The starting design was an antibody Fv modelled against an ASCH domain-containing protein from Eubacteriales, with its heavy chain (HC) and light chain (LC) lying across a patch of helices and loops.

Target sequence: MTEIEMWNEYNKINMNAQNYEAWSFGGNTPEMPDFLADLVLRGIKTATASAYPCYLYENAPLPALGGYNIILNTKGEAVCITETLKVYKIPFDQVSEEHAYKEGEFERTLESWRKIHAEIFTKELKCIGKEFTENMIVVCEEFKVVYPIKES

Starting design: VH: EVQLLESGGGLVQPGGSLRLSCAASGFTFDDYAMSWVRQAPGKGLEWVSAIDSDGDDTYYADSVKGRFTISRDNSKNTLYLQMNSLRAEDTAVYYCVKIIGGWSILRFLGLGSWGRGTTVTVSS VL: QSVLTQPPSVSEAPGQRVTIACSGSSSNIGSRYVSWYQQLPGKAPTLLIYYDYMRPSGVSDRFSGSKSGTSASLAISGLQSEDEADYYCAAADISSDSIVFGGGTKVTVL

Folding the sequences together gives this model.
């Protein structure tokens, strides 16, 4: 299913939804974006964090509250649609246990989250000529899956 | 297609040294953590060592700590295992393996592509 | 001794289903993802399952993985003679910063 096909199906259910962004989670291997998209589809991953210096480098807008996102796998196929529920900036060293749990990876603890994300951000910031620091700003986003519709 | 080609195995006396090499092609080598896994004749699989994608963090099984050193040269797409103070129980086929889950053992999802193996025999 | 525990062998008739258990602890299976490997006689291992459930491209949907607590299971449905092999589970272990394997299970097709 393409992103346009999935959006058209969702638009039949929610006629007020007008715009979306389509993207895949970052990763250097085909397994990581597919893994993270699956966690989102299953409702295990309901949050993500991005490096704020990367937004500044790209001169890119932050995620918008109420925004719709079509999550793509590594083949560019649409996996699901999310709605952004919360967006905030926070120093890396002040990210909460609750956020780490919502990220859904591995044991879902703050300690695990910090180890993983320090590594990720170190590599991402190196690509734009910056260094990771524990007080760098991260953009935290919370979301829910709105398509496909889940039956209880 | 992913290819991992091990070399450097052979017959060595106890206490001797060998250096294994693994030439990688068909993927972006410096994006992946890598591992060595061995299998003694007629036995199961035993993890030996792993190295993060940039070479900064290394991990070893207790049975080889202090004797074996894993390293990589990302400019040559090559993984290495320096084996010192070899013992009879190190006799095995040694496999070069690509780790799935990104550039760190902390994000391990599985052992993806395996080489054909190279045989190390430690015998007097 | 292997860190993860598997039965040494299982057997079943062609067309039937076989399951292979893999038992670990909170430091490995309980907190990290399980992967499964098939080793045909005289060959290198190949990946069957990663992330507890996922099949890499080219692996038959007759293979499925599952996990509950500190135990994992590989199921092979529609058993065929070419499935005769040794099967290994593995996971990362956070207490030892290592990758740990099961002892392997020989599948015999009767």
């Amino acid at each position: 299913m393409t992103e346009i096909e999935m959006w058209n199906e969702y638009n039949k259910i929610n006629m007020n939804a007008q715009n979306y962004e389509a993207w895949s989670f970052g990763g250097n291997t085909p397994e990581m974006p597919d893994f993270l998209a699956d966690l989102v589809l299953r409702g295990i991953k309901t949050a993500t964090a991005s490096a704020y210096p990367c937004y500044l480098y790209e001169n890119a807008p932050l995620p918008a509250l109420g925004g719709y996102n079509i999550i793509l796998n590594t083949k560019g196929e649409a996996v699901c649609i999310t709605e952004t529920l919360k967006v905030y900036k926070i120093p890396f060293d002040q990210v909460s246990e609750e956020h780490a749990y919502k990220e859904g990876e591995f044991e879902r603890t703050l300690e695990s989250w910090r180890k993983i994300h320090a590594e990720i951000f170190t590599k991402e910031l190196k690509c734009i000529g910056k260094e990771f620091t524990e007080n760098m700003i991260v953009v935290c986003e919370e979301f829910k899956v709105v398509y496909p519709i889940k039956e209880s | 297609e992913v290819q991992l080609l091990e070399s450097g195995g052979g017959l060595v006396q106890p206490g001797g040294s060998l250096r294994l090499s693994c030439a990688a092609s068909g993927f972006t080598f410096d994006d992946y953590a890598m591992s060595w896994v061995r299998q003694a004749p007629g036995k199961g699989l035993e993890w030996v060592s792993a190295i993060d994608s940039d070479g900064d963090d290394t991990y070893y099984a207790d049975s080889v700590k202090g004797r074996f050193t894993i390293s990589r040269d990302n400019s040559k797409n090559t993984l290495y295992l320096q084996m010192n103070s070899l013992r009879a129980e190190d006799t095995a086929v040694y496999y070069c393996v690509k780790i799935i889950g990104g550039w760190s053992i902390l994000r391990f999802l599985g052992l993806g592509s395996w080489g054909r193996g190279t045989t190390v025999t430690v015998s007097s | 001794q292997s860190v993860l525990t598997q039965p040494p062998s299982v057997s079943e008739a062609p067309g039937q289903r076989v399951t292979i258990a893999c038992s670990g602890s909170s430091s490995n299976i309980g907190s990290r993802y399980v992967s499964w490997y098939q080793q045909l006689p005289g060959k290198a291992p190949t990946l069957l399952i990663y992330y507890d459930y996922m099949r890499p491209s080219g692996v038959s949907d007759r293979f499925s993985g599952s996990k509950s607590g500190t135990s994992a299971s590989l199921a092979i449905s529609g058993l065929q003679s070419e499935d005769e092999a040794d099967y290994y589970c593995a996971a990362a272990d956070i207490s030892s910063d290592s990758i740990v394997f099961g002892g392997g299970t020989k599948v015999t097709v009767l």

Numbering is sequential along each chain and follows no antibody scheme. Binder residues are marked HC or LC, and all others belong to the target. Structures and outcomes alike were computed rather than measured, with each change in binding reflecting how a structure prediction rated the variant's interface.

In CDR-H3, HC Trp103 lay against Asn28, Glu119, Ile120 and Lys123, while HC Arg107 rested on Met32, Phe106, Ile116 and Ile120 and formed a salt bridge with Glu105. LC Arg32 and LC Tyr33 gathered around Phe106. LC Tyr51 covered Phe35, Asp38 and Leu39, hydrogen bonding to Asp38 and Arg42. Each round modified the best design so far, called the template, and was compared with it.

Round 1 tested LC Arg32→Asn, which presumably left the binder about on par with the template in binding the target. The shorter CDR-L1 side chain gave up arginine's contact with Phe106 and its salt bridge with Glu107, which it now only grazed. HC Arg107 also lost its bridge to Glu105. These interactions appeared dispensable in this setting, but the swap was not kept.

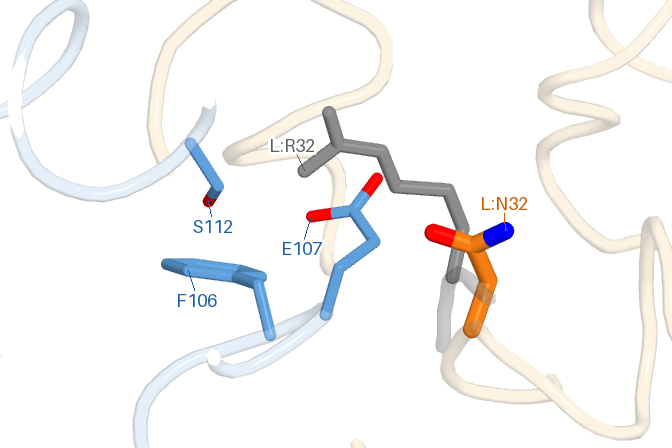
LC Arg32→Asn, with the old side chain in gray, the new one in orange, and target Phe106, Glu107 and Ser112 in blue. These views use one predicted model apiece and draw its polar contacts as dashes; only those that persist from model to model count as bonds in the text.

In the HC Asp52→Glu/LC Met54→Leu variant of round 2, predicted recognition of the target was far poorer. HC Asp52 had sat near the like-charged Glu119, and LC Met54 against Asp38. A longer acid might have increased the repulsion, but the variant could not be placed reliably, and neither swap was tested alone.

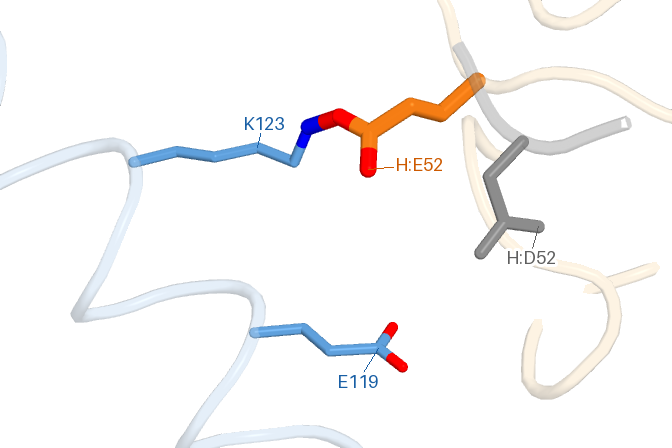
HC Asp52→Glu, shown with target Glu119 and Lys123.

According to the prediction for round 3, HC Arg107→Phe made the binder better at holding the target. The ring kept the contacts with Met32, Phe106, Ile116 and Ile120 and added Glu119, at the cost of the Glu105 salt bridge. This largely nonpolar patch probably suited a hydrophobic side chain better than a charged one, which must shed water to be buried. The variant became the template.

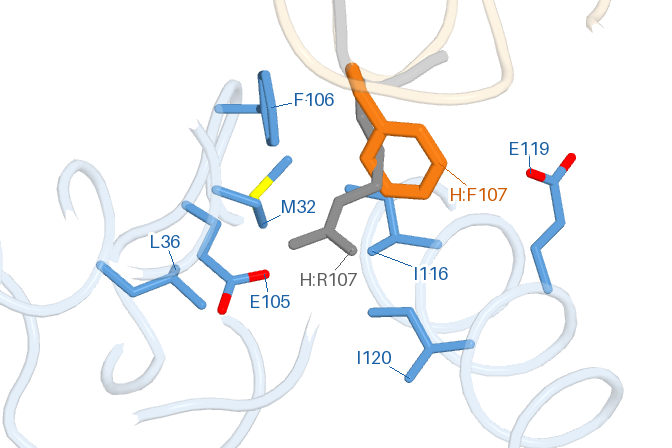
HC Arg107→Phe among target Met32, Leu36, Glu105, Phe106, Ile116, Glu119 and Ile120.

In round 4, LC Arg32→His presumably made the binder inferior to the template in binding. Histidine touched Glu107 and hydrogen bonded to it, but lacked the salt bridge and the Phe106 contact. Elsewhere, HC Phe107 left Met32 and HC Asp31 left Asn28, while HC Tyr32 gained Pro30. Since asparagine had been tolerated on the earlier template, these wider shifts may have mattered more than the lost charge.

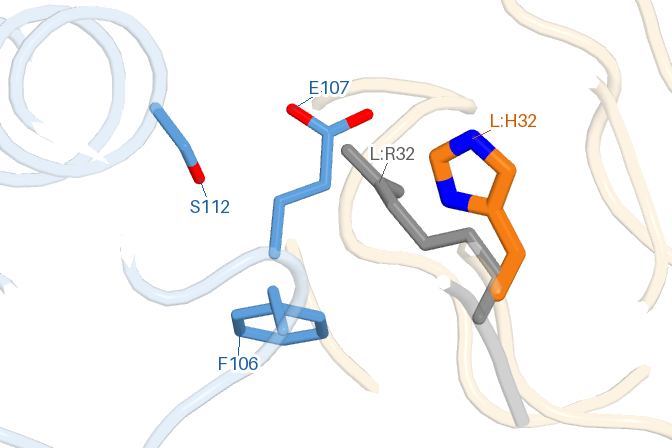
LC Arg32→His beside target Phe106, Glu107 and Ser112.

With HC Trp103→Tyr in round 5, modelled recognition was essentially intact. Tyrosine stayed against Asn28 and Lys123 but lost the indole's contacts with Glu119 and Ile120, including a hydrogen bond to Glu119. The full bulk of tryptophan seemed unnecessary, although with no clear gain the template was unchanged.

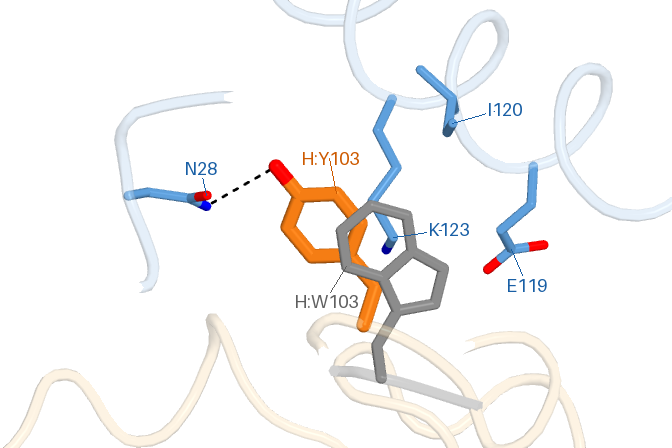
HC Trp103→Tyr with target Asn28, Glu119, Ile120 and Lys123.

Round 6 introduced HC Ser53→Asp/HC Trp103→Phe, predicted to make the binder neither much better nor much worse at holding the target. Aspartate formed a salt bridge with Lys123, which serine had only brushed. Phenylalanine remained against Glu119, Ile120 and Lys123, but lost Asn28 and the hydrogen bond, and HC Asp57 came close to the like charge of Glu119. Gains and losses may have cancelled, and the pair was not adopted.

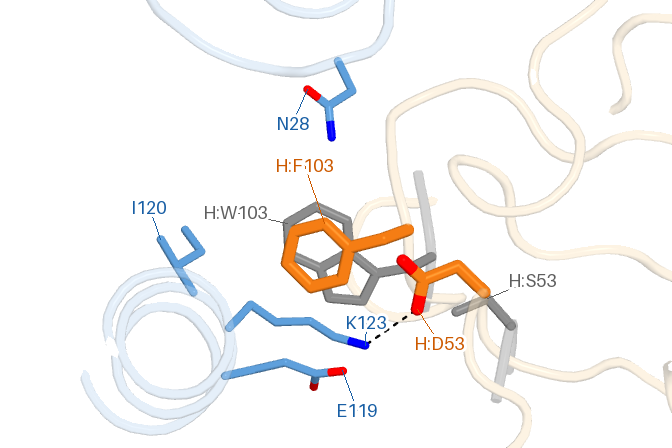
HC Ser53→Asp/HC Trp103→Phe near target Asn28, Glu119, Ile120 and Lys123.

The swaps of round 7, HC Ser53→Tyr/LC Tyr51→Asp, presumably made binding far inferior to the template's. No dependable pose emerged to explain the result. The LC swap removed a ring from Phe35 and Leu39 and put an acid at a position facing Asp38, a plausible cause, though added bulk near Lys123 could also have contributed.

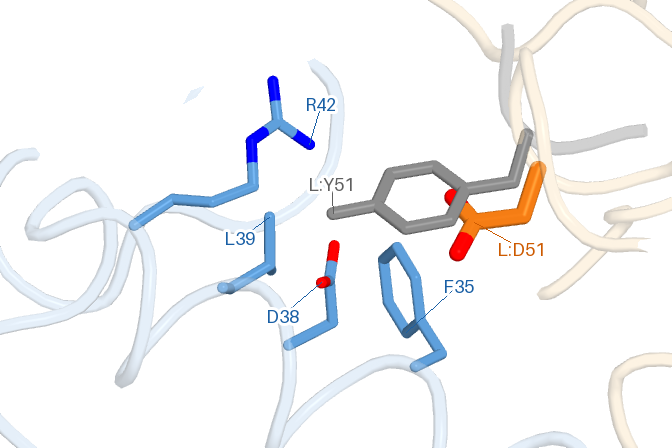
LC Tyr51→Asp with target Phe35, Asp38, Leu39 and Arg42.

In round 8, with LC Tyr51→Glu alone, computed recognition was far poorer than the template's. The binding mode was again uncertain, but here a single swap was responsible. A carboxylate probably fitted badly beside the acidic Asp38 and the nonpolar Phe35 and Leu39, despite the nearby Arg42.

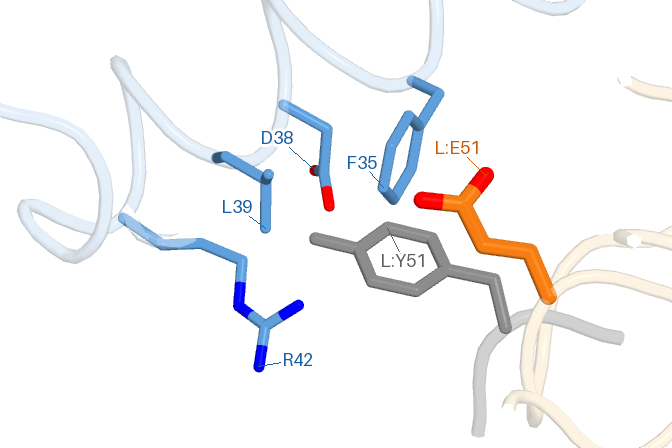
LC Tyr51→Glu with target Phe35, Asp38, Leu39 and Arg42.

By the prediction for round 9, HC Gly101→Ser/HC Leu106→Phe made the binder worse at holding the target. Glycine had skimmed Thr29, Glu31 and Met32, whereas serine skimmed only Thr29. Leucine had rested on Lys115, whereas the new ring made only glancing contact with Lys115 and target Phe106. HC Asp31 lost Asn28 and HC Ile100 lost Glu31, suggesting a shifted fit. That apparently outweighed a new contact between LC Met54 and Phe35 and the separation of HC Asp52 from Glu119.

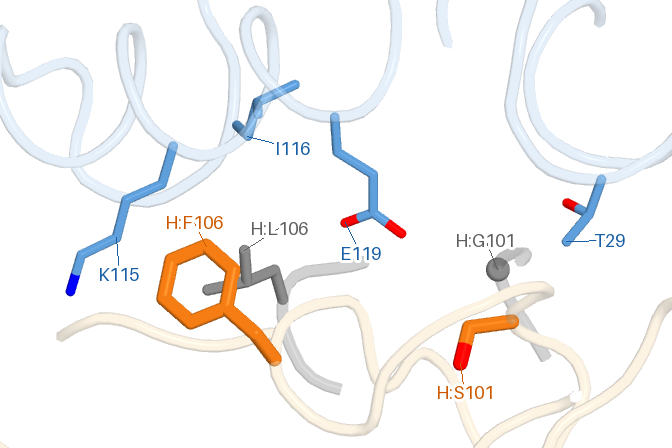
HC Gly101→Ser/HC Leu106→Phe alongside target Thr29, Lys115, Ile116 and Glu119.

Round 10 combined HC Asp31→Tyr/HC Trp103→Phe/HC Phe107→Leu/LC Tyr51→Ser, presumably making the binder superior to the template in binding the target. HC Tyr31 kept the Asn28 contact, and HC Phe103 sat as it had in round 6. HC Leu107 held Met32, Phe106, Ile116 and Ile120 but released Glu119. LC Ser51 retained only Phe35, giving up Leu39 and the hydrogen bonds to Asp38 and Arg42.

HC Leu109 newly reached Met32 and LC Tyr53 reached Phe35, so closer nonpolar packing may have helped, even with HC Asp57 again near Glu119. No single swap could be credited, but tyrosine was evidently not essential at LC 51, which pointed to charge as the likelier problem in rounds 7 and 8. All four swaps entered the template.

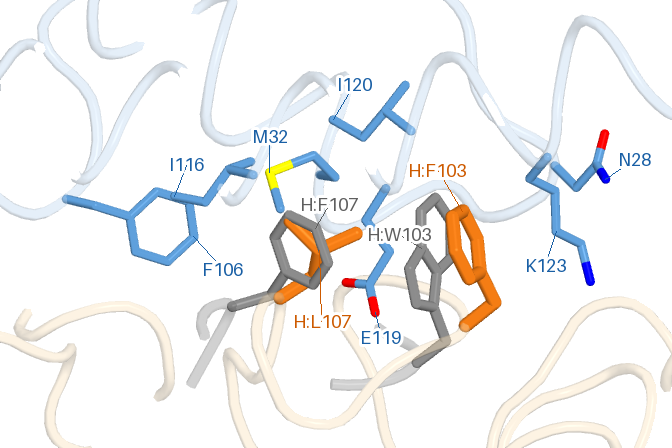
HC Trp103→Phe/HC Phe107→Leu among target Asn28, Met32, Phe106, Ile116, Glu119, Ile120 and Lys123.

In the HC Gly101→Leu/LC Ser31→Asn variant of round 11, predicted recognition was far poorer. Leucine settled against Met32 and Phe35, while asparagine failed to keep serine's contact with Glu107. HC Tyr32 gained a hydrogen bond to Glu31, and HC Leu109 traded Met32 for Phe106. However, the salt bridge from HC Asp54 to Lys123 and the hydrogen bond from HC Ser104 to Glu119 disappeared. Making room for leucine may have disturbed the rest of the interface.

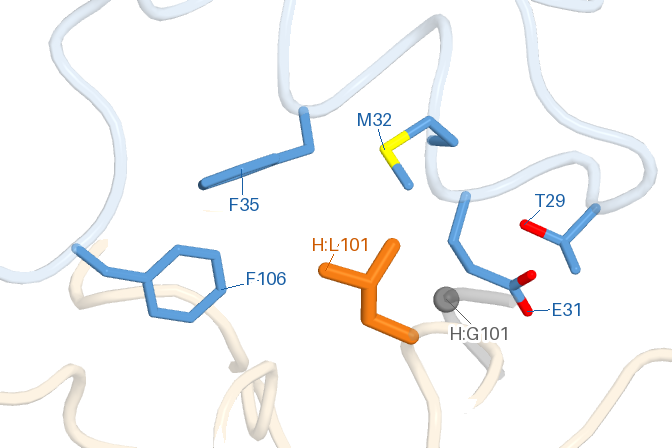
HC Gly101→Leu with target Thr29, Glu31, Met32, Phe35 and Phe106.

Round 12 tested HC Gly101→Met alone, which was predicted to make the binder much worse at holding the target. Methionine merely brushed Asn28 and Thr29, and both HC Phe103 and HC Asp57 drew away from Glu119. These modest changes did not explain so large a drop. Together with rounds 9 and 11, the result suggested that CDR-H3 needed glycine's small size or backbone freedom here.

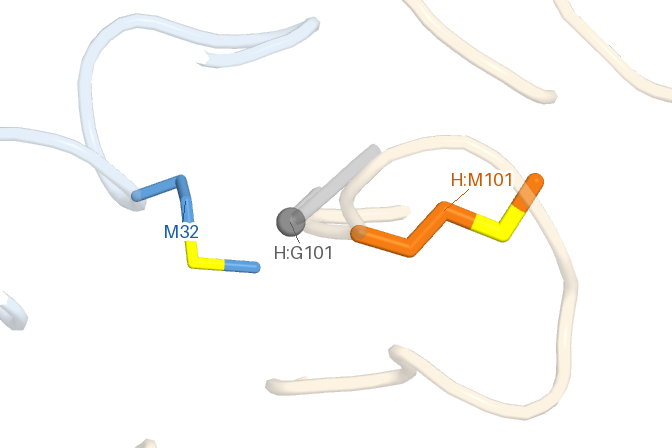
HC Gly101→Met, shown with target Met32.

In round 13, HC Leu109→Val/LC Arg32→Lys presumably left binding far inferior to the template's. Leucine had lain on Met32 and Phe35, and arginine had contacted Phe106 while pairing with Glu107. Both swaps preserved chemical class but shortened the reach, which may have loosened these contacts. With no trustworthy pose and neither swap tested alone, the cause remained open.

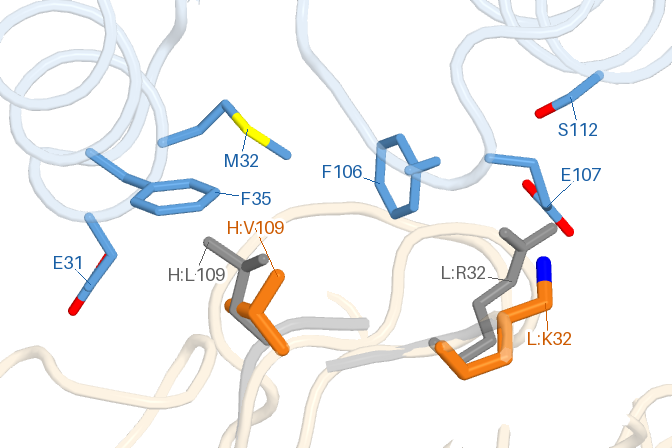
HC Leu109→Val/LC Arg32→Lys, overlaid on the template's pose, with target Glu31, Met32, Phe35, Phe106, Glu107 and Ser112.

With HC Tyr31→Asp/HC Ser53→Asp in round 14, modelled recognition was better. The restored HC Asp31 still touched Asn28. HC Asp53 turned serine's faint contact with Lys123 into a salt bridge as HC Asp54 lost its own, and LC Ser57 gained a hydrogen bond to Lys75. The new acid may have been better placed for the lysine, but it had brought no net gain in round 6, so its contribution was uncertain. Both swaps were carried forward.

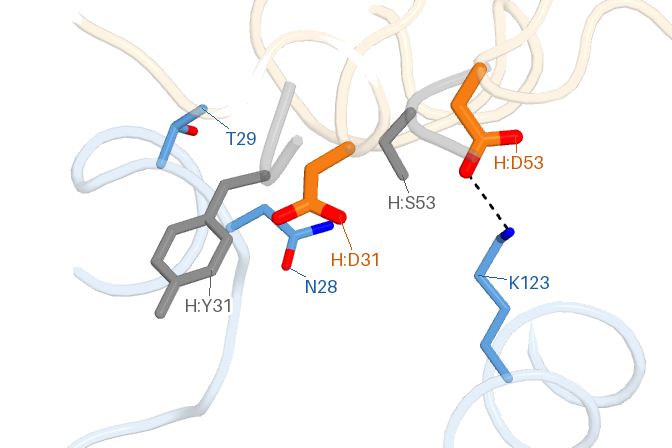
HC Tyr31→Asp/HC Ser53→Asp near target Asn28, Thr29 and Lys123.

According to the prediction for round 15, HC Asp53→Glu/HC Leu106→Val/LC Ser31→Val/LC Ser51→Arg made the binder far worse at holding the target. In the template, HC Asp53 had paired with Lys123, and HC Leu106 had lain along Lys115, Ile116 and Glu119. LC Ser31 had grazed Phe106 and Glu107, and LC Ser51 had met Phe35. A bulky charge beside Phe35 was one plausible liability, but the variant had no reliable placement and the effects could not be separated.

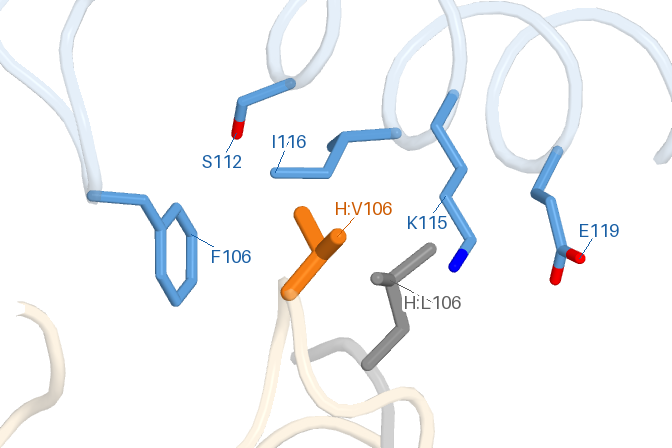
HC Leu106→Val, overlaid on the template's pose, with target Phe106, Ser112, Lys115, Ile116 and Glu119.

The best design overall came from round 14 and was predicted to bind far better than the start, with a confidently modelled interface. Its net changes were HC Ser53→Asp/HC Trp103→Phe/HC Arg107→Leu/LC Tyr51→Ser.

Final design: VH: EVQLLESGGGLVQPGGSLRLSCAASGFTFDDYAMSWVRQAPGKGLEWVSAIDDDGDDTYYADSVKGRFTISRDNSKNTLYLQMNSLRAEDTAVYYCVKIIGGFSILLFLGLGSWGRGTTVTVSS VL: QSVLTQPPSVSEAPGQRVTIACSGSSSNIGSRYVSWYQQLPGKAPTLLIYSDYMRPSGVSDRFSGSKSGTSASLAISGLQSEDEADYYCAAADISSDSIVFGGGTKVTVL

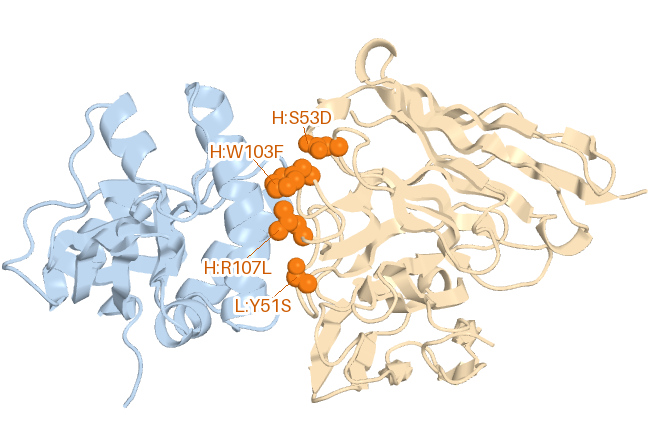
The whole final complex, with the target in pale blue, the binder in pale orange, and side chains that differ from the start as orange spheres.

Against this target, the predictions favored a hydrophobic CDR-H3. Phenylalanine or leucine at HC 107 met Met32 and Phe106, and HC Leu109 extended that cover to Phe35. An aromatic ring at HC 103 and leucine at HC 106 lined the helical surface from Lys115 to Lys123. LC Tyr33, LC Tyr53 and LC Met54 surrounded Phe35, with the tyrosines hydrogen bonding to the Phe106 backbone and Asp38, respectively. Charged residues were accommodated where they had partners, as in HC Asp53 with Lys123 and LC Arg32 with Glu107, although a salt bridge alone did not ensure a gain. The predictions also favored keeping glycine at HC 101 and a neutral residue at LC 51. They argued most clearly against bulk at the former and an acid at the latter and, on the weaker evidence of combined swaps, against shortening HC Leu106 or HC Leu109.